Side-chain preferences of an antibody Fv modelled against HsxD

A lone tryptophan sits on a helix of the target, the His-Xaa-Ser system protein HsxD from Bacteroidales, whose sequence here may represent just one domain. The site around it takes in that helix, the acidic loop leading into it and several neighbouring strands. The binder is an antibody Fv, with its residues marked VH or VL and numbered sequentially along each chain. All structures and binding effects described here are computed, and none has been measured.

Target sequence: MEIKIDRNIYSDSCISKVVYLLSDKCSIERTIESGFDILTIIQKTDDEFDIKGFWDKMNDFKLREIINSETKDIKTILYAKAFGDFDNLDENDFD

Starting design: VH: QVQLVQSGAEVKKPGASVKVSCKAFGYDFDNYYMHWVRQAPGQGLEWVGWILPYIGETYYAQKFQGRVTMTRDTSISTAYMELSRLRSDDTAVYYCARMHVNKNALDIWGQGTMVTVSS VL: DIQMTQSPSSVSASVGDRVTIACRASESIRSFFNWYQQRPGKAPQLLIYAASNLQSGVPSRFSGSGSGTDFTLTINSLQPEDFATYYCQQARFTPYTFGGGTKLEIK

In the starting model, the VH loops cover Glu48, Ile51, Lys52, Trp55 and Asp56 of the target, while the VL loops meet its strands at Glu2, Lys4, Glu29 and Ile38. Each trial is made on the best design so far and compared with it.

Trial 1 puts serine in place of VH Asp30, in CDR-H1, and scores about level with the starting design. The aspartate rests against target Lys52, whereas the shorter serine only grazes it. A negative charge here therefore seems to add little, and the starting design is retained.

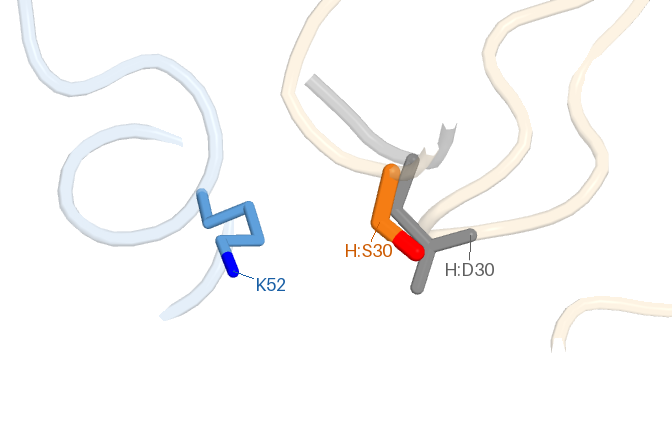
Serine (orange) in place of VH Asp30 (gray), beside target Lys52 (blue). Throughout, dashed lines are the polar contacts of just the one model drawn; the description keeps to bonds found in a majority of the models.

With tyrosine in place of VH Ile55, in CDR-H2, trial 2 scores far below the starting design. The isoleucine lies against target Trp55, a nonpolar side chain on an aromatic ring. The variant cannot be placed reliably on the target, so crowding by the larger tyrosine is only an inference.

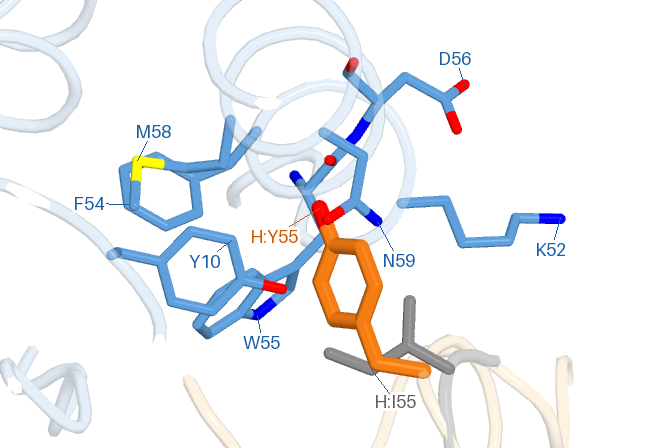
Tyrosine in place of VH Ile55, overlaid on the earlier pose near target Trp55, Met58 and Asn59.

Trial 3 combines threonine in place of VH Asp30 with tryptophan in place of VH Tyr33, and the modelled interaction gets much weaker. These CDR-H1 residues originally touch target Lys52 and Ile51, respectively, and their replacements have no dependable placement. The tolerance of serine at VH position 30 casts suspicion on the bulky tryptophan, but neither edit is tested alone.

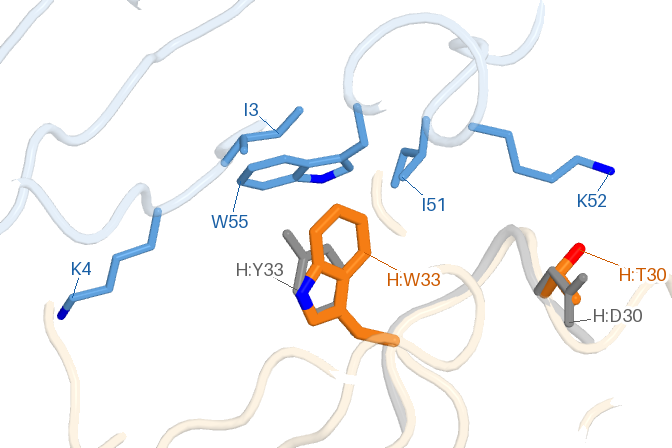
Threonine in place of VH Asp30 and tryptophan in place of VH Tyr33, overlaid on the earlier pose near target Ile51, Lys52 and Trp55.

Glutamate in place of VH Asp28, the CDR-H1 edit of trial 4, is expected to reduce affinity. The aspartate forms a salt bridge with target Lys52, and the variant's binding geometry is uncertain. Because glutamate keeps the charge and adds a methylene, the result suggests that reach matters in this pairing.

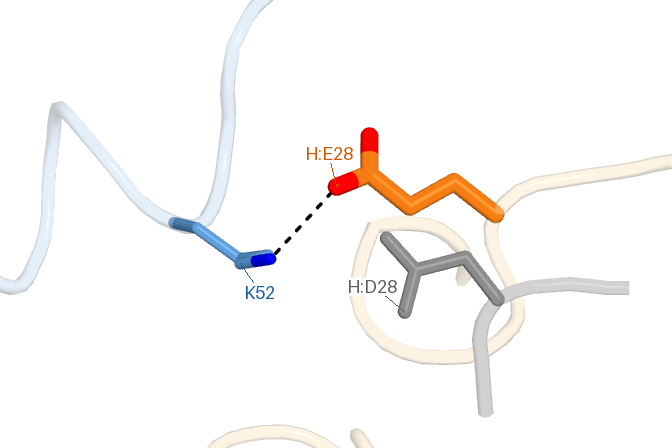
Glutamate in place of VH Asp28, with target Lys52.

Trial 5 introduces proline in place of VH Val101 and serine in place of VL Thr94, for a large predicted gain. In CDR-H3, valine contacts target Glu48 and Ile51, and proline in this model rests on Glu48. In CDR-L3, threonine hydrogen-bonds to target Lys4, whereas serine turns to target Glu2, with hydrogen bonding that also involves the backbone. Elsewhere, VH His100 comes against target Glu48, and VH Asn104 gains a hydrogen bond to the backbone of target Met1.

Proline may stiffen its loop in a useful shape, and serine, lacking threonine's methyl group, may fit closer to the target's first strand, but their contributions cannot be separated. Both edits are carried forward in the best design so far.

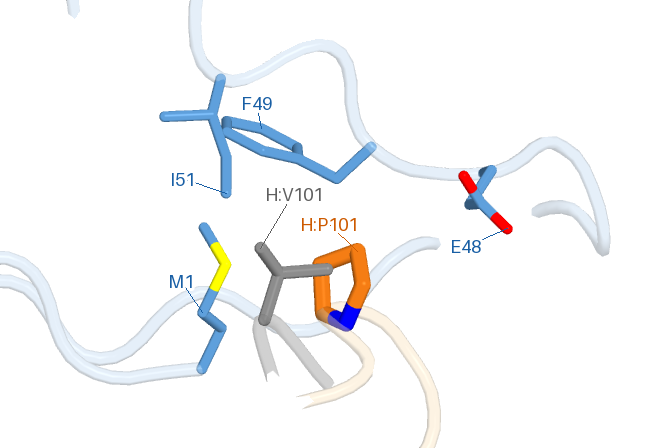
Proline in place of VH Val101, with target Met1, Glu48, Phe49 and Ile51.

In trial 6, arginine in place of VL Ser94 scores far below that design. Serine hydrogen-bonds to target Glu2, while the arginine variant yields no trustworthy arrangement of the complex. A positive charge might seem suited to a glutamate, but this long side chain probably needs more room than the position offers.

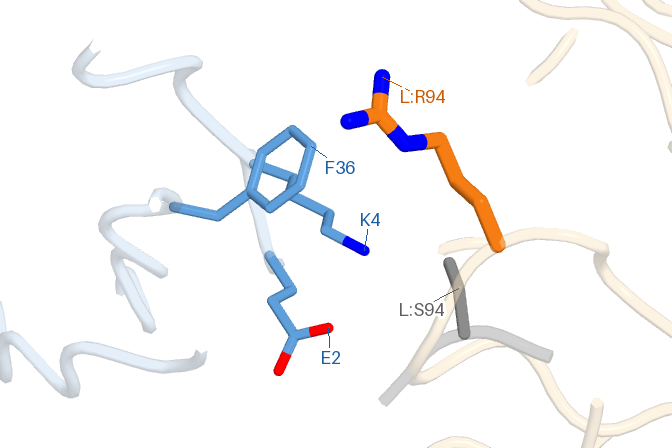
Arginine in place of VL Ser94, with target Glu2, Lys4 and Phe36.

Trial 7 tries aspartate in place of VL Ser94 and gives a large predicted loss. The hydrogen bonding to target Glu2 disappears, and aspartate only brushes target Lys4. VL Tyr96 also loses its bond to Glu2, while VL Phe32 and VH Pro101 come away from target Ile42 and Glu48, respectively. Repulsion from Glu2 may contribute, and together with the arginine result this points to a preference for a small, neutral side chain.

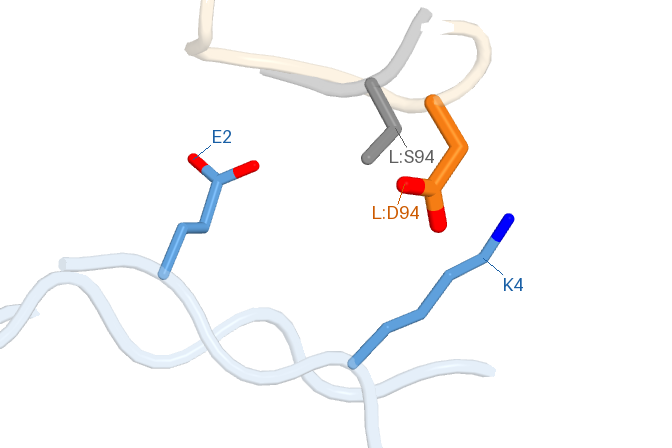
Aspartate in place of VL Ser94, with target Glu2 and Lys4.

When trial 8 sets tryptophan in place of VH Asn104, in CDR-H3, the modelled interaction gets weaker. Asparagine both touches target Met1 and hydrogen-bonds to its backbone, whereas tryptophan lies across Met1 and Glu2 without that bond. VH Asn31 gains a bond to the backbone of target Phe49, but VH His100 no longer sits against target Glu48. The added surface apparently does not make up for a well-placed amide.

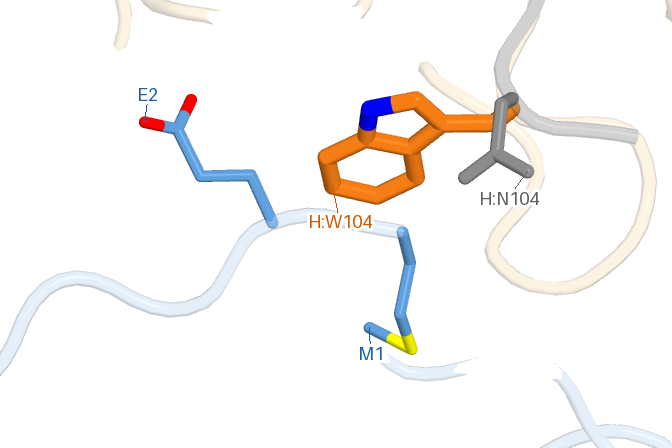
Tryptophan in place of VH Asn104, with target Met1 and Glu2.

Trial 9 pairs tyrosine in place of VH Asn31 with arginine in place of VH Tyr33, and scores far below the best design so far. Before the edits, the asparagine hydrogen-bonds to the backbone of target Ile51 and Lys52, and VH Tyr33 leans on Ile51. Afterwards the Fv sits differently, with the new tyrosine on target Tyr20 and the arginine against target Asp24, bonding to Ser23 and the Tyr20 backbone. These contacts belong to another binding mode, which suggests that the edits together undo the hold of CDR-H1 on the helix.

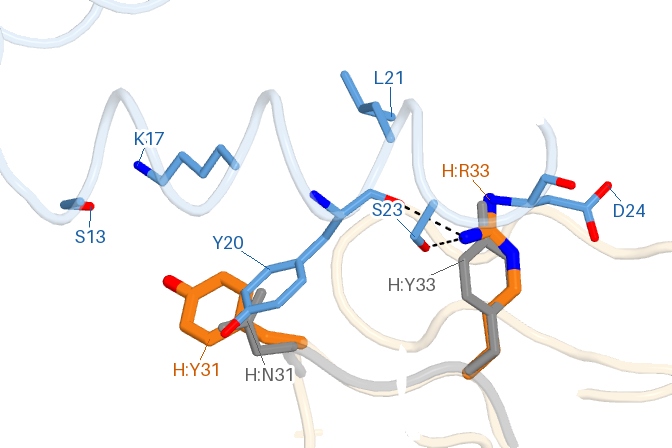
Tyrosine in place of VH Asn31 and arginine in place of VH Tyr33, with the earlier binder overlaid on the new pose near target Tyr20, Ser23 and Asp24.

Valine in place of VH Ile55 brings a predicted loss in trial 10. Although one carbon smaller, valine still reaches target Trp55, but VH Pro101 loses its contact with target Glu48. The local contacts do not explain that distant change. With both valine and tyrosine scoring below it, isoleucine appears to be a close fit for the space beside the tryptophan.

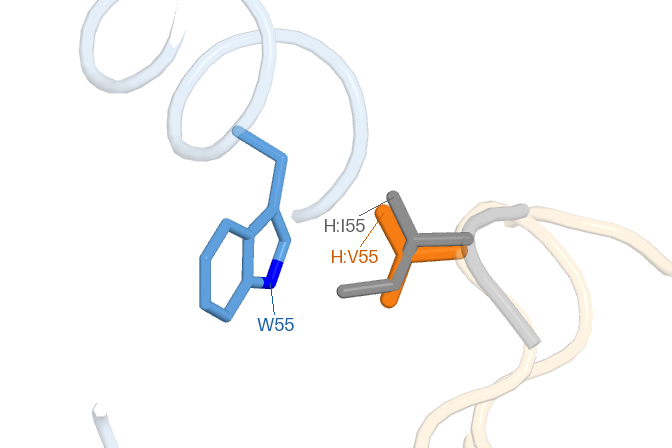
Valine in place of VH Ile55, with target Trp55.

Trial 11, with threonine in place of VH Asn102 in CDR-H3, is expected to reduce affinity sharply. The asparagine hydrogen-bonds to the backbone of target Asp47 and Phe49 while lying against Glu48 between them. No reliable model of the variant complex emerges. An amide can donate and accept hydrogen bonds through separate atoms, and the shorter, branched threonine probably cannot span the same stretch of loop.

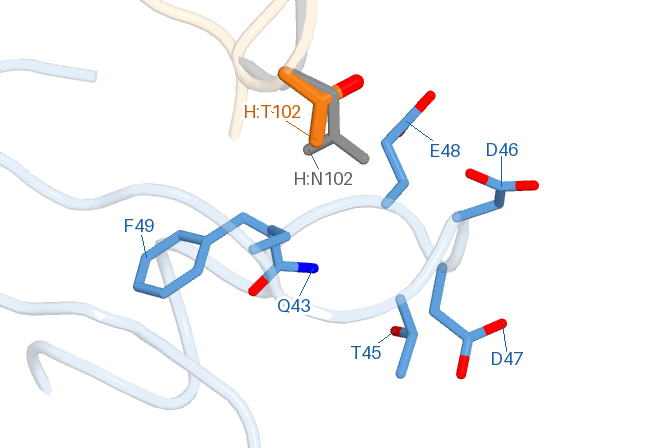
Threonine in place of VH Asn102, overlaid on the earlier pose near target Asp47, Glu48 and Phe49.

In trial 12, phenylalanine in place of VH Asn102 accompanies threonine in place of VL Tyr96, and the modelled interaction gets far weaker. The edits remove both the amide that binds the target's acidic loop and the CDR-L3 tyrosine that touches and hydrogen-bonds to target Glu2. The new contacts are unresolved, and either edit could be responsible.

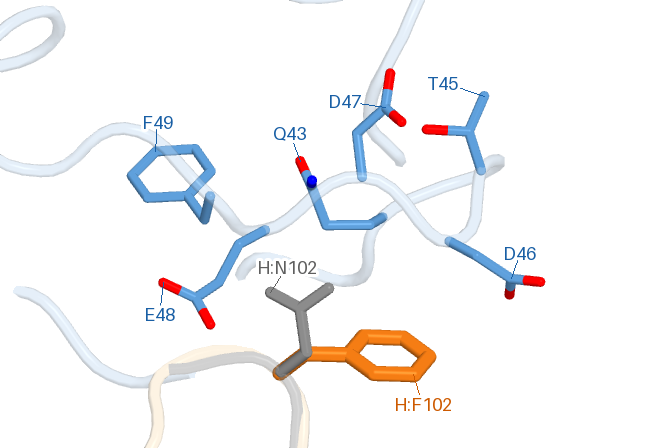
Phenylalanine in place of VH Asn102, overlaid on the earlier pose near target Asp47, Glu48 and Phe49.

Histidine in place of VH Tyr59 and leucine in place of VH Asn102 together give a large predicted loss in trial 13. The CDR-H2 tyrosine had lain along target Lys4, and the variant's position on the target is uncertain. Leucine resembles asparagine in size, but its side chain cannot hydrogen-bond to the loop backbone. That fits a need for the amide, although the histidine may share the cost.

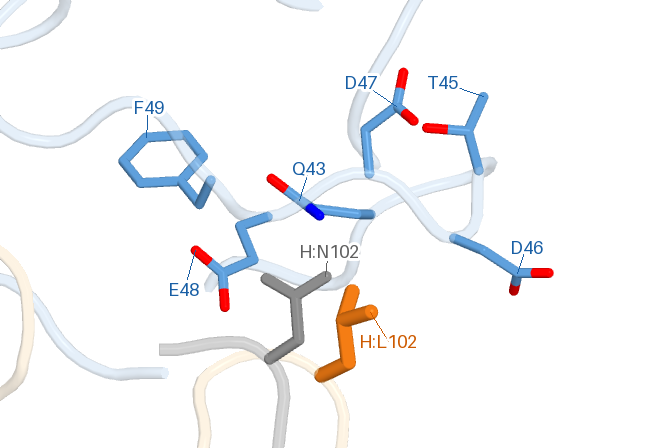
Leucine in place of VH Asn102, with target Asp47, Glu48 and Phe49.

Trial 14 puts phenylalanine in place of VH Pro101 and leucine in place of VH Asn104, and it scores far below the best design so far. The original residues meet target Glu48 and Met1, respectively, and the variant has no convincing fit. Added bulk, a freer CDR-H3 backbone and the missing amide are all plausible causes that this trial cannot distinguish.

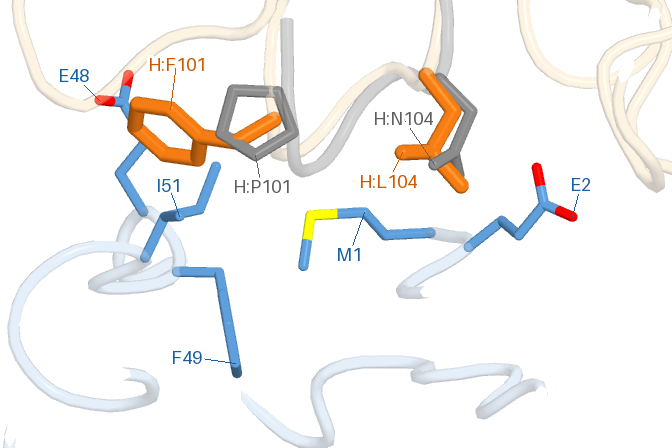
Phenylalanine in place of VH Pro101 and leucine in place of VH Asn104, overlaid on the earlier pose near target Met1, Glu48 and Ile51.

Isoleucine in place of VL Phe93, the CDR-L3 edit of trial 15, is expected to enhance affinity. Phenylalanine rests on target Ile38, whereas isoleucine only skims target Glu2, Glu33 and Ile38. These lighter contacts do not account for the result, though a smaller side chain might let the loop settle more easily against the strands. The edit joins the best design so far.

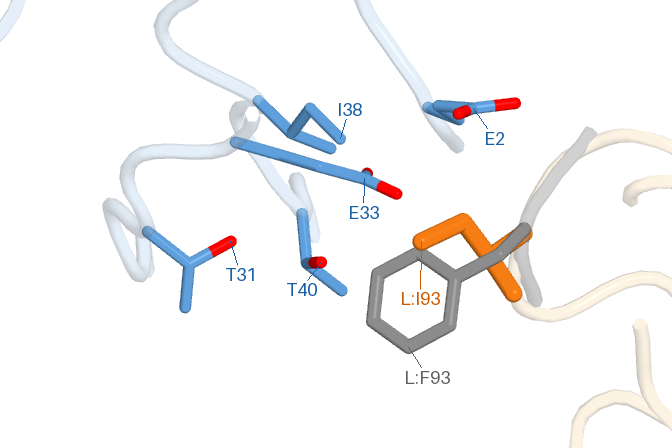
Isoleucine in place of VL Phe93, with target Glu2, Glu33 and Ile38.

With tyrosine in place of VH Leu52 and lysine in place of VH Asn102, the modelled interaction in trial 16 gets much weaker. The CDR-H2 leucine nestles against target Ile51 and Trp55, and the asparagine binds the loop backbone, but neither replacement can be located with confidence. Tyrosine may crowd the nonpolar patch, and lysine, despite a charge that complements the acidic loop, lacks the amide's geometry. Their separate effects are unknown.

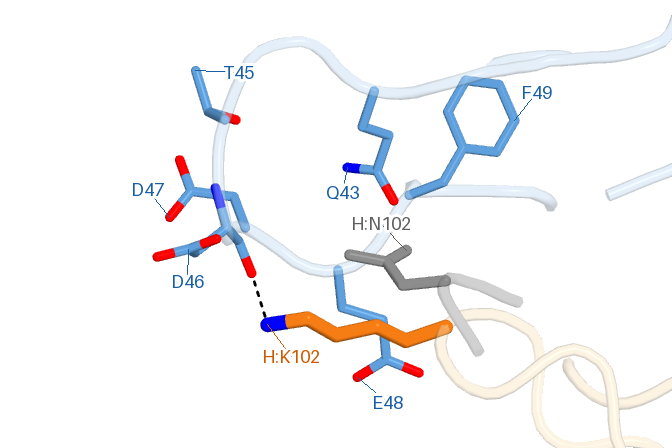
Lysine in place of VH Asn102, with target Asp46, Asp47, Glu48 and Phe49.

Trial 17 sets glutamine in place of VH Glu57, in CDR-H2, and scores above the best design so far. Glutamate makes only glancing contact with target Lys4 and Trp55, while glutamine hydrogen-bonds to the Lys4 backbone. VL Tyr96 loses its close packing against target Glu2 but keeps its hydrogen bond. The likely advantage is that an amide can donate a hydrogen bond to backbone, which a carboxylate cannot, and the edit is kept.

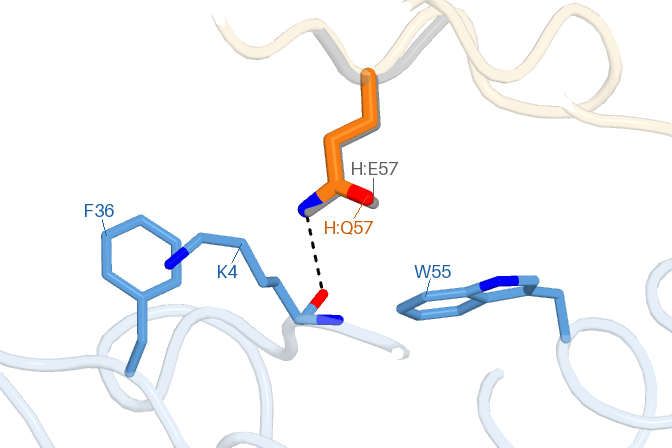
Glutamine in place of VH Glu57, with target Lys4, Phe36 and Trp55.

The best design overall carries VH Gln57, VH Pro101, VL Ile93 and VL Ser94. It scores far above the starting design, and its interface is predicted with confidence.

Final design: VH: QVQLVQSGAEVKKPGASVKVSCKAFGYDFDNYYMHWVRQAPGQGLEWVGWILPYIGQTYYAQKFQGRVTMTRDTSISTAYMELSRLRSDDTAVYYCARMHPNKNALDIWGQGTMVTVSS VL: DIQMTQSPSSVSASVGDRVTIACRASESIRSFFNWYQQRPGKAPQLLIYAASNLQSGVPSRFSGSGSGTDFTLTINSLQPEDFATYYCQQARISPYTFGGGTKLEIK

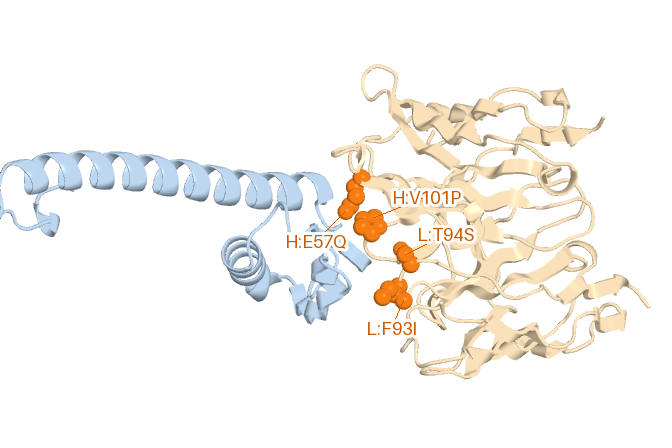
The whole final complex, with the target in pale blue, the binder in pale orange and the side chains that differ from the start as orange spheres.

Against this target, the predictions favor neutral amides wherever its backbone is within reach: VH Asn102 at Asp47 and Phe49, VH Asn104 at Met1 and VH Gln57 at Lys4, each supported by a single edit. VH Asn31 plays a similar part at target Ile51 and Lys52, though it is edited only in a pair. On the helix, the models favor medium-sized aliphatic side chains against target Trp55, as with VH Ile55 and, less certainly, VH Leu52, alongside VH Tyr33 on target Ile51 and the short acid VH Asp28 at target Lys52. They also favor VH Pro101 at target Glu48 in combination with the small hydroxyl side chain of VL Ser94 at target Glu2, and isoleucine over phenylalanine at VL position 93.

VH position 30 tolerates serine, but the predictions weigh against arginine or aspartate at VL position 94, a longer acid at VH position 28, and a larger or smaller side chain at VH position 55. Most consistently, they disfavor trading a backbone-binding asparagine for bulk, charge or nonpolar surface.